The target is an HNH endonuclease signature motif containing protein from Streptomyces.

Target sequence: MSGRTGTAALRRALEDAGRVVACEACLYGAARYTREDDKPVWTGLHIAHVVPVAADGPDDVGNLVILCRPCHESAPNTTSPDAFFSWLERRQASGDGPGMTGLRLLAEFLGDPQSLETFSHLPPEAVEDIARQAVREAGASLRPTVHFGQGGWNYETTRAVMAEAIRRAQARAAAPTASPAIAQESP

Starting minibinder: SEEEEEELRRMFQRMKRFFRGELDEMFEELEKRYSPEAIKQQKIFMYAAADEAVDLHAEDVRERLRR

The two are predicted to dock like this:
Amino acid sequence: MSGRTGTAALRRALEDAGRVVACEACLYGAARYTREDDKPVWTGLHIAHVVPVAADGPDDVGNLVILCRPCHESAPNTTSPDAFFSWLERRQASGDGPGMTGLRLLAEFLGDPQSLETFSHLPPEAVEDIARQAVREAGASLRPTVHFGQGGWNYETTRAVMAEAIRRAQARAAAPTASPAIAQESP
Amino acid sequence: SEEEEEELRRMFQRMKRFFRGELDEMFEELEKRYSPEAIKQQKIFMYAAADEAVDLHAEDVRERLRR
């Protein structure tokens, strides 16, 4: 009982096992791998035991899951690995948690009636191309990064990227003198 | 690392399915207020933008893990 493997040793074991140091439910922290020092950042991440320590759960990596605090607080407290992994899969699919919050908020942005009419005159394939280009242009322009101590793109970073992408797409669709350099790909 | 690449692939596929589900719910509500023709191009834009945003994020994660 006493003499359980310390936190640093558990982190090392997970790293040595090739685990991505990010919340395994919502990907909180994944973008921290963009740091120049190439070191995993454990800030905001917990090591959860699938079978709890109180029930003599082992410290091997098969019984450990990396979770951010909100996902960890939502995890079931049982001795059943099946219950834990079923919850984990459902959480990954539902996208709850800090790593997925940005995508949910983007979906809410698009209830704006003015944005609904922006593309009504364009063929579907042109709309798809505009969308992809706008997202990549917004990413290149804003250079979103993760601040020290943050787990991934936070809500405001994601919101800024998508708001900029929408603004760029709207401006492109509204420009009546747009350059004919937009190539039409014909079948 | 083939197992790591497959695990990342599945994670980002799950993110795309999640985002598509959120958009499905949002457009289900909008379709109560607007005709399908009025929102068709906006739906196309949003599904494409969401997929591209996930792909952009995935490219950043993979690039950093390979360093």
């Amino acid at each position: 009982m006493s003499g359980r493997t310390g936190t640093a040793a558990l982190r090392r074991a997970l790293e040595d096992a090739g685990r991505v140091v990010a919340c395994e439910a919502c990907l909180y922290g994944a973008a921290r791998y963009t740091r120049e020092d190439d070191k995993p950042v454990w800030t905001g991440l917990h090591i959860a035991h699938v079978v709890p320590v109180a029930a003599d759960g082992p410290d091997d990596v098969g019984n450990l899951v990396i979770l951010c605090r909100p996902c960890h607080e939502s995890a079931p407290n049982t001795t059943s690995p099946d219950a834990f992994f079923s919850w984990l899969e459902r959480r990954q699919a539902s996208g709850d948690g800090p790593g997925m919050t940005g995508l949910r908020l983007l979906a809410e942005f698009l209830g704006d009636p003015q944005s609904l009419e922006t593309f009504s005159h364009l063929p579907p394939e042109a709309v798809e191309d505009i969308a992809r280009q706008a997202v990549r242009e917004a990413g290149a322009s804003l250079r979103p990064t993760v601040h020290f101590g943050q787990g991934g793109w936070n809500y405001e970073t994601t919101r800024a990227v998508m708001a900029e992408a929408i603004r760029r797409a709207q401006a492109r669709a509204a420009a009546p003198t747009a350059s004919p350099a937009i190539a039409q790909e014909s079948p | 690392s083939e197992e790591e690449e497959e695990e990342l692939r599945r994670m980002f596929q799950r993110m795309k399915r999640f985002f598509r589900g959120e958009l499905d719910e949002m457009f289900e509500e909008l379709e109560k207020r607007y005709s399908p023709e009025a929102i068709k191009q906006q739906k196309i834009f949003m599904y494409a933008a969401a997929d591209e945003a996930v792909d952009l994020h995935a490219e950043d994660v993979r690039e950093r893990l390979r360093r």

All structures and changes in binding described here are computed predictions, with none measured in a laboratory.

What does H57Q, in the binder's second helix, do to the starting design?

Prediction: It is predicted to boost binding. H57 has no stable partner, whereas Q57 rests against target W153 and hydrogen-bonds to its backbone. The binder also shifts, letting its R64 bond to the backbone of target V146. These added anchors plausibly explain the gain. The mutant becomes the template, the design on which further substitutions are made.

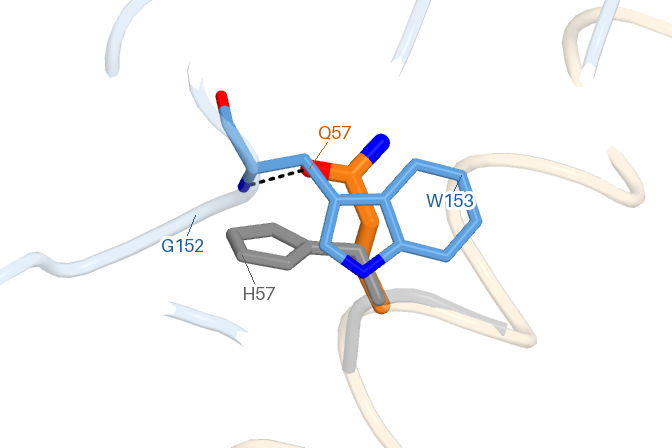
H57Q in superposition near target G152 and W153, with the old side chain gray, the new one orange and target residues blue. Here and below, any dashes link polar atoms that lie close in one sampled model; the text follows the consensus of the predictions, so the two can differ.

How does the template respond to A38F/E52R/Q57V/V61H, all in helix 2?

Prediction: The predicted effect is strongly negative, and no reliable bound arrangement emerges. In the template, binder E52 forms salt bridges with target R132 and R136, so arginine here would bring like charges together. Valine at 57 also lacks glutamine's polar side chain. Either could hurt, as could the added bulk at 38 and 61. The template stays.

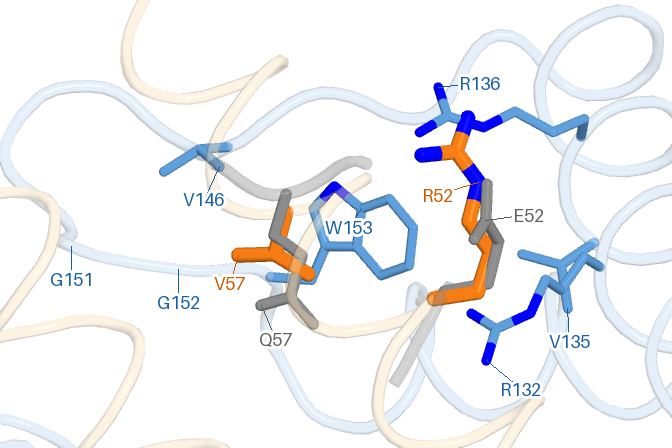
E52R and Q57V superimposed near target R132, R136 and W153.

What about D51H, also in helix 2?

Prediction: Predicted binding is essentially unchanged. Neither aspartate nor histidine holds a lasting contact with the target, which probably explains why the lost charge matters little. D51 is kept.

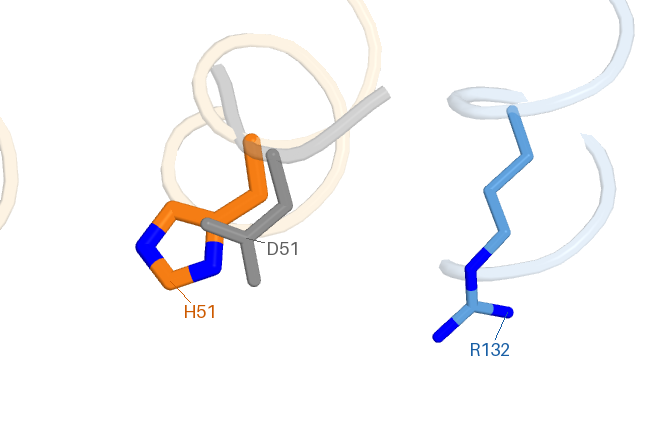
D51H near target R132.

What happens with A49N/E52L/A53K/L56I, along the middle of helix 2?

Prediction: This mutant is predicted to diminish binding sharply and cannot be placed on the target with confidence. The binder's A49 and A53 lie close to the greasy target residues V135 and M162, where polar replacements may be poorly accommodated. E52L also removes the charge that pairs with the target's arginines, and L56I reshapes a side chain resting on target W153. The blame cannot be divided, and none is kept.

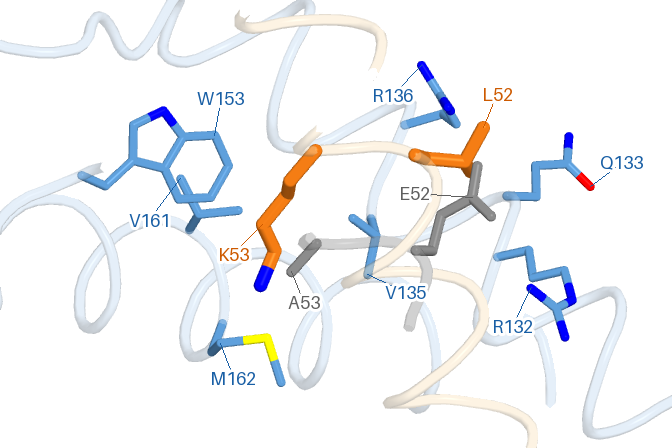
E52L and A53K superimposed near target R132, V135, R136 and M162.

How does R14L/M15L/E22Q in helix 1 fare, together with Q57H?

Prediction: The predicted effect is negative. Binder positions 14 and 15 stay clear of the target, and Q22 only grazes target L27 and L103. In a shifted pose, the restored H57 makes the same backbone bond to target W153 as Q57, so that bond is not unique to glutamine. The contacts do not explain the decline, and the template stands.

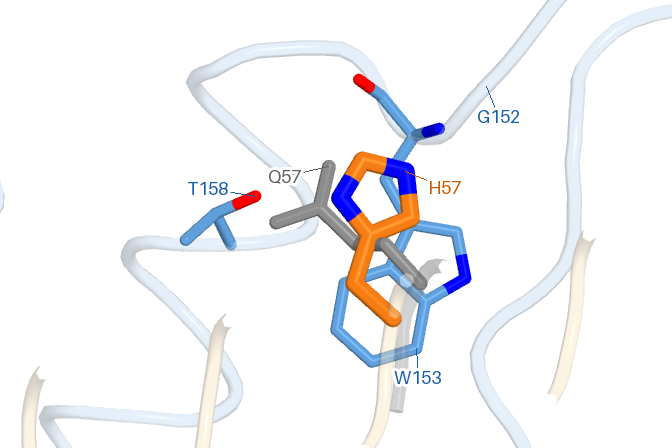
Q57H near target G152, W153 and T158.

What does A49K do by itself?

Prediction: It is predicted to diminish binding severely, leaving no dependable pose. Binder A49 sits just off target A131, V135 and M162. A long, charged lysine probably finds neither room nor a compensating charge in that nonpolar patch. Alanine stays.

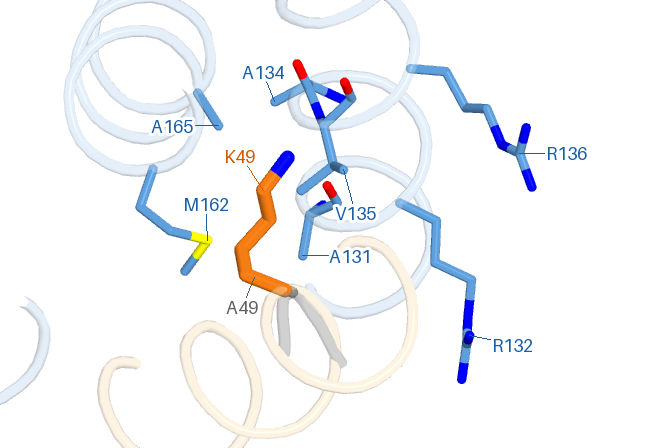
A49K superimposed near target A131, V135 and M162.

What follows from F12L in helix 1, combined with D55E/R64L in helix 2?

Prediction: Here the predicted effect is negative. Leucine at 64 cannot make arginine's side-chain hydrogen bond to the backbone of target V146, and the binder moves. Position 12 loses a faint touch on target G151, while 55 still just brushes target R136. The lost bond is a likely cause, though it is not tested alone. The template is retained.

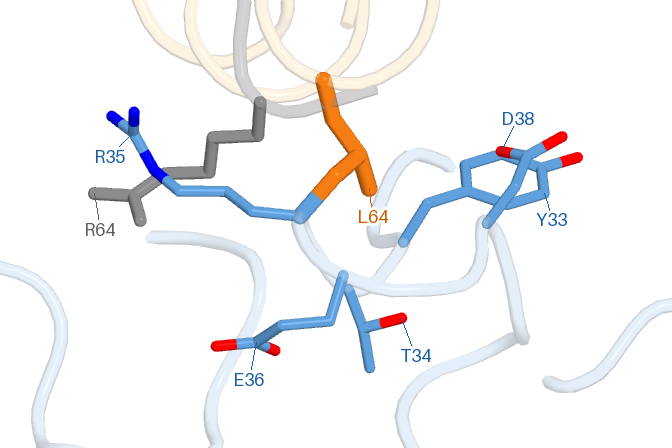
R64L in superposition near target Y33, T34, R35, E36 and D38.

And R14E/A38R/M46F, spread over both helices?

Prediction: The combination is predicted to boost binding. Binder M46 only skims target L106 and M162, but F46 nestles against target L106, F109, L110 and I166, a hydrophobic surface suited to an aromatic ring. R38 reaches a salt bridge with target E117 that alanine cannot form, while E14 makes only glancing contact. The pose shifts, and the gain probably comes from 38, 46 or both. This mutant is the new template.

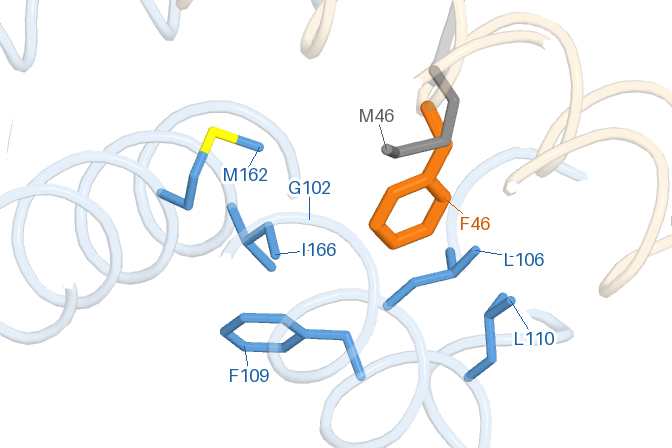
M46F near target L106, F109, L110 and I166.

What comes of E7L/M15L/L23P in helix 1, with A53R in helix 2?

Prediction: The predicted effect is heavily negative. R53 does find partners, lying against target W153, T158 and M162 and bonding to the backbone of target P98. However, P23 gives up leucine's contact with target L106, and the binder's M26, F27 and L30 come away from target L106 and L110. Proline may disrupt helix 1, and arginine may force the altered pose. The template is unchanged.

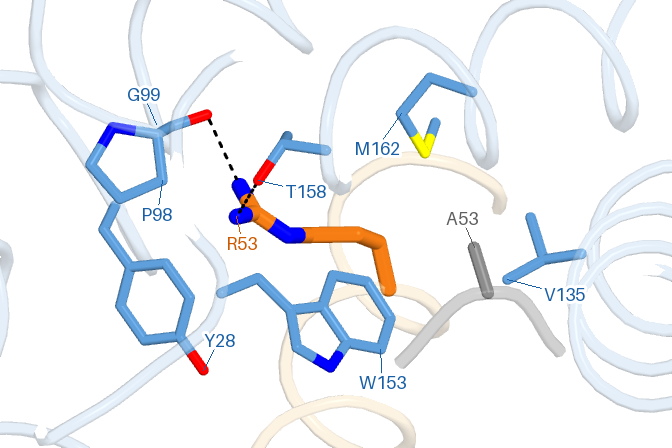
A53R near target P98, W153, T158 and M162.

How does Y34M, in the binder's connecting loop, work out alongside E52W/Q57S?

Prediction: The mutant is predicted to diminish binding. M34 loses tyrosine's hold on target L116. W52 still lies against target R132 and V135 but cannot form glutamate's salt bridges. S57 preserves the backbone bond to target W153, so suspicion falls more on 34 and 52, or on the accompanying shift in pose. None is carried forward.

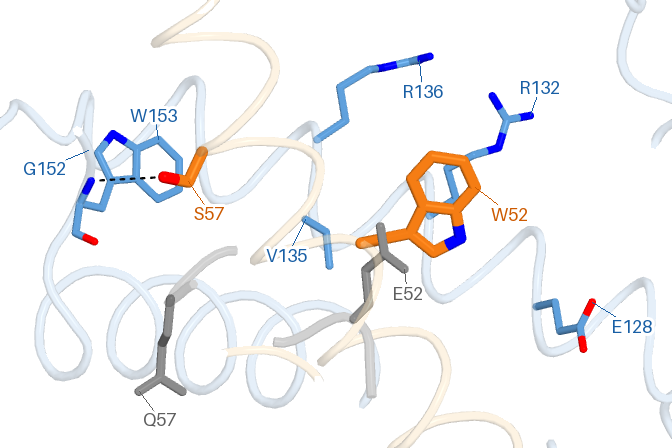
E52W and Q57S near target R132, V135, R136 and W153.

What is the effect of E14D, in helix 1?

Prediction: The predicted effect is neutral. The shorter acid trades light touches on target Y28 and T43 for one on target T34, as fits a position at the fringe of the interface. E14 remains.

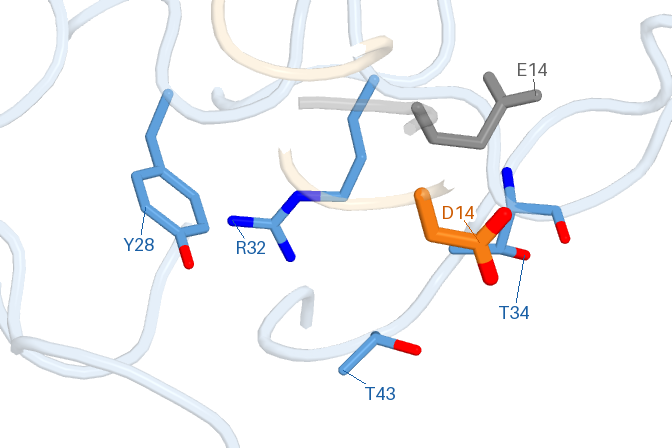
E14D near target Y28, T34 and T43.

What happens when M15K in helix 1 joins Q41N/Q42T/A53L in helix 2?

Prediction: The predicted effect is positive. Where A53 hardly reaches the target, L53 fits against target V135, W153, T158, V161 and M162, apparently filling a largely nonpolar hollow. N41 keeps glutamine's bond to the backbone of target L122 and adds one to that of F119. T42 gives up a bond to target S115 but lies against target F109 and L116, and K15 stays peripheral. No substitution can claim sole credit, and all four enter the template.

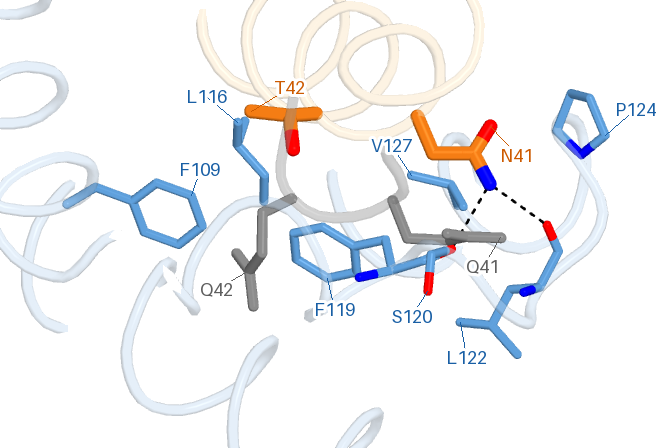
Q41N and Q42T near target F109, L116, F119 and L122.

What does A48V do in helix 2?

Prediction: It makes no appreciable difference to predicted binding. Valine extends alanine's contact with target E128 to A131 and R132, but binder I44 loses touch with target E128 and binder E52 loses its salt bridge to target R132. The gains and losses may cancel. The template keeps A48.

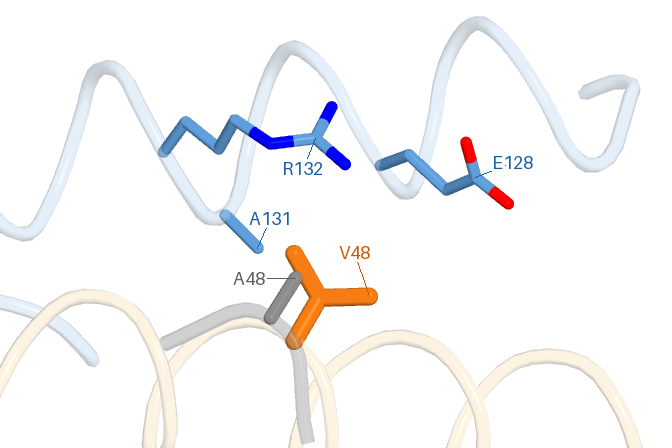
A48V near target E128, A131 and R132.

How about E25P/F27M/L30F in helix 1, plus A49M?

Prediction: Together they are predicted to diminish binding. M27 and F30 maintain contact with target L106 and L110, respectively, and M49 reaches target V135 and I166 as well as M162. Yet binder F46 loses target M162, and binder E52 its salt bridge to target R132. Methionine may crowd its neighbours, or P25 may distort helix 1. The template stays.

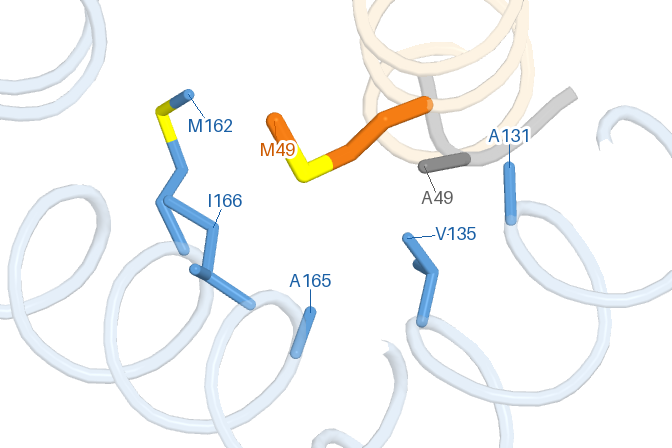
A49M near target V135, M162 and I166.

What results from E22F/Y34W/F46K, spanning helix 1, the loop and helix 2?

Prediction: The effect on predicted binding is negative. K46 bonds to the backbone of target F109 but gives up the ring's contacts with target L106, M162 and I166. F22 keeps target L103 while losing Y28, and W34 rests on target L116 as tyrosine does. Putting a charge into the hydrophobic site at 46 seems the likeliest cost. None is adopted.

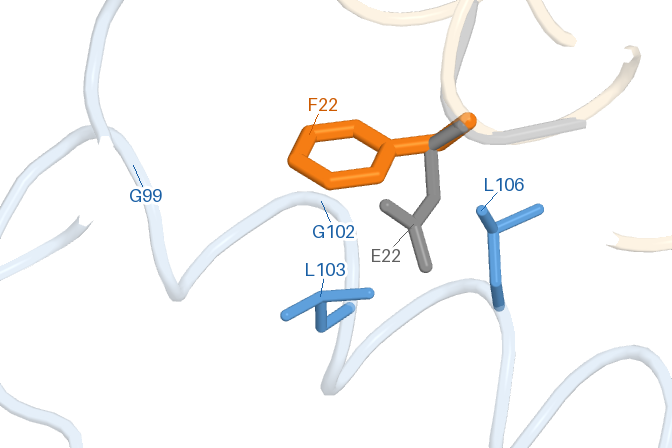
E22F in superposition near target G102, L103 and L106.

What does E59D do, late in helix 2?

Prediction: Predicted binding holds about level. Aspartate, a carbon shorter, loses glutamate's salt bridge to target R136. That pairing appears dispensable, perhaps because binder E52 also engages the arginine. E59 is kept.

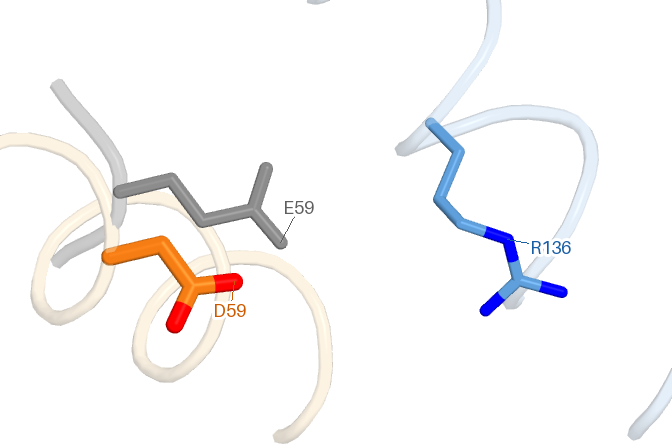
E59D near target R136.

How does the template take Y34W/F45M/A48V?

Prediction: The mutant is predicted to diminish binding greatly. Binder F45 sits among target F119, A131, I166 and A169. M45 loses I166 and picks up target F109 and V127 as the pose moves, while W34 keeps target L116 and V48 spreads onto target A131 and R132. Since A48V alone is neutral, losing the rigid ring at 45 is a plausible cause, though Y34W or the combination may contribute. The template stands.

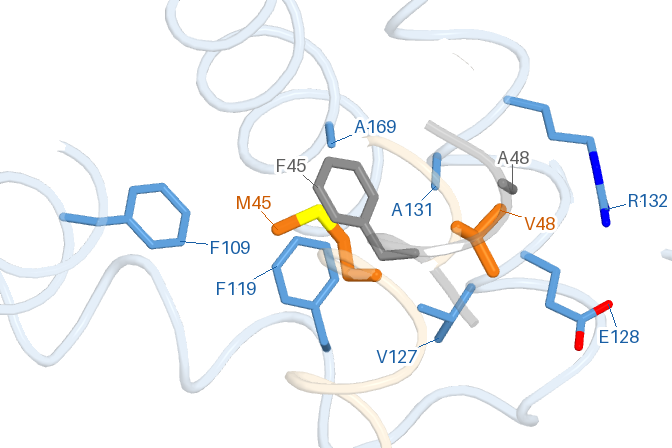
F45M and A48V near target F119, V127, E128 and A131.

Which design comes out best overall?

Prediction: It is the template carrying R14E/M15K/A38R/Q41N/Q42T/M46F/A53L/H57Q. Its modelled interface is confident, and its predicted binding is far better than that of the starting design.

Final minibinder: SEEEEEELRRMFQEKKRFFRGELDEMFEELEKRYSPERIKNTKIFFYAAADELVDLQAEDVRERLRR

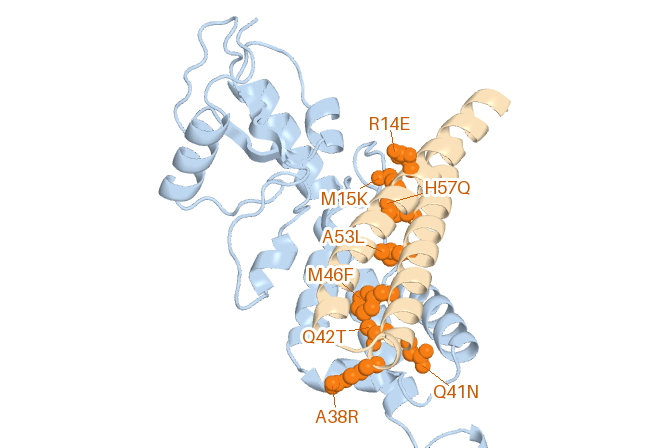
The final complex, with the target pale blue, the binder pale orange and side chains that differ from the start shown as orange spheres.

What does this target want from a binder?

The predictions favor an interface carried mainly by helix 2, with a hydrophobic centre. Binder F45 sits against target F119 and I166, F46 against target L106 and F109, and L53 against target V135, W153 and M162, with a small alanine at 49 between them. The binder's M26, F27, L30 and Y34 extend this cover over target L103, L106, L110 and L116.

Around that centre, the favored designs match the target's charges, with an acid at binder position 52 for target R132 and R136, and arginine at 38 for target E117. They also offer hydrogen bonds to the target's backbone, from binder N41 to F119 and L122, from Q57 to W153, and from D60 and R64 to V146. Positions 14, 48, 51 and 59 tolerate the single substitutions tried.

The clearest thing to avoid is lysine at 49. On the weaker evidence of combined substitutions, the predictions also disfavor other enlargements at 49, positive charge at 46 or 53, proline in helix 1, and giving up the ring at 45, the acid at 52 or the arginine at 64.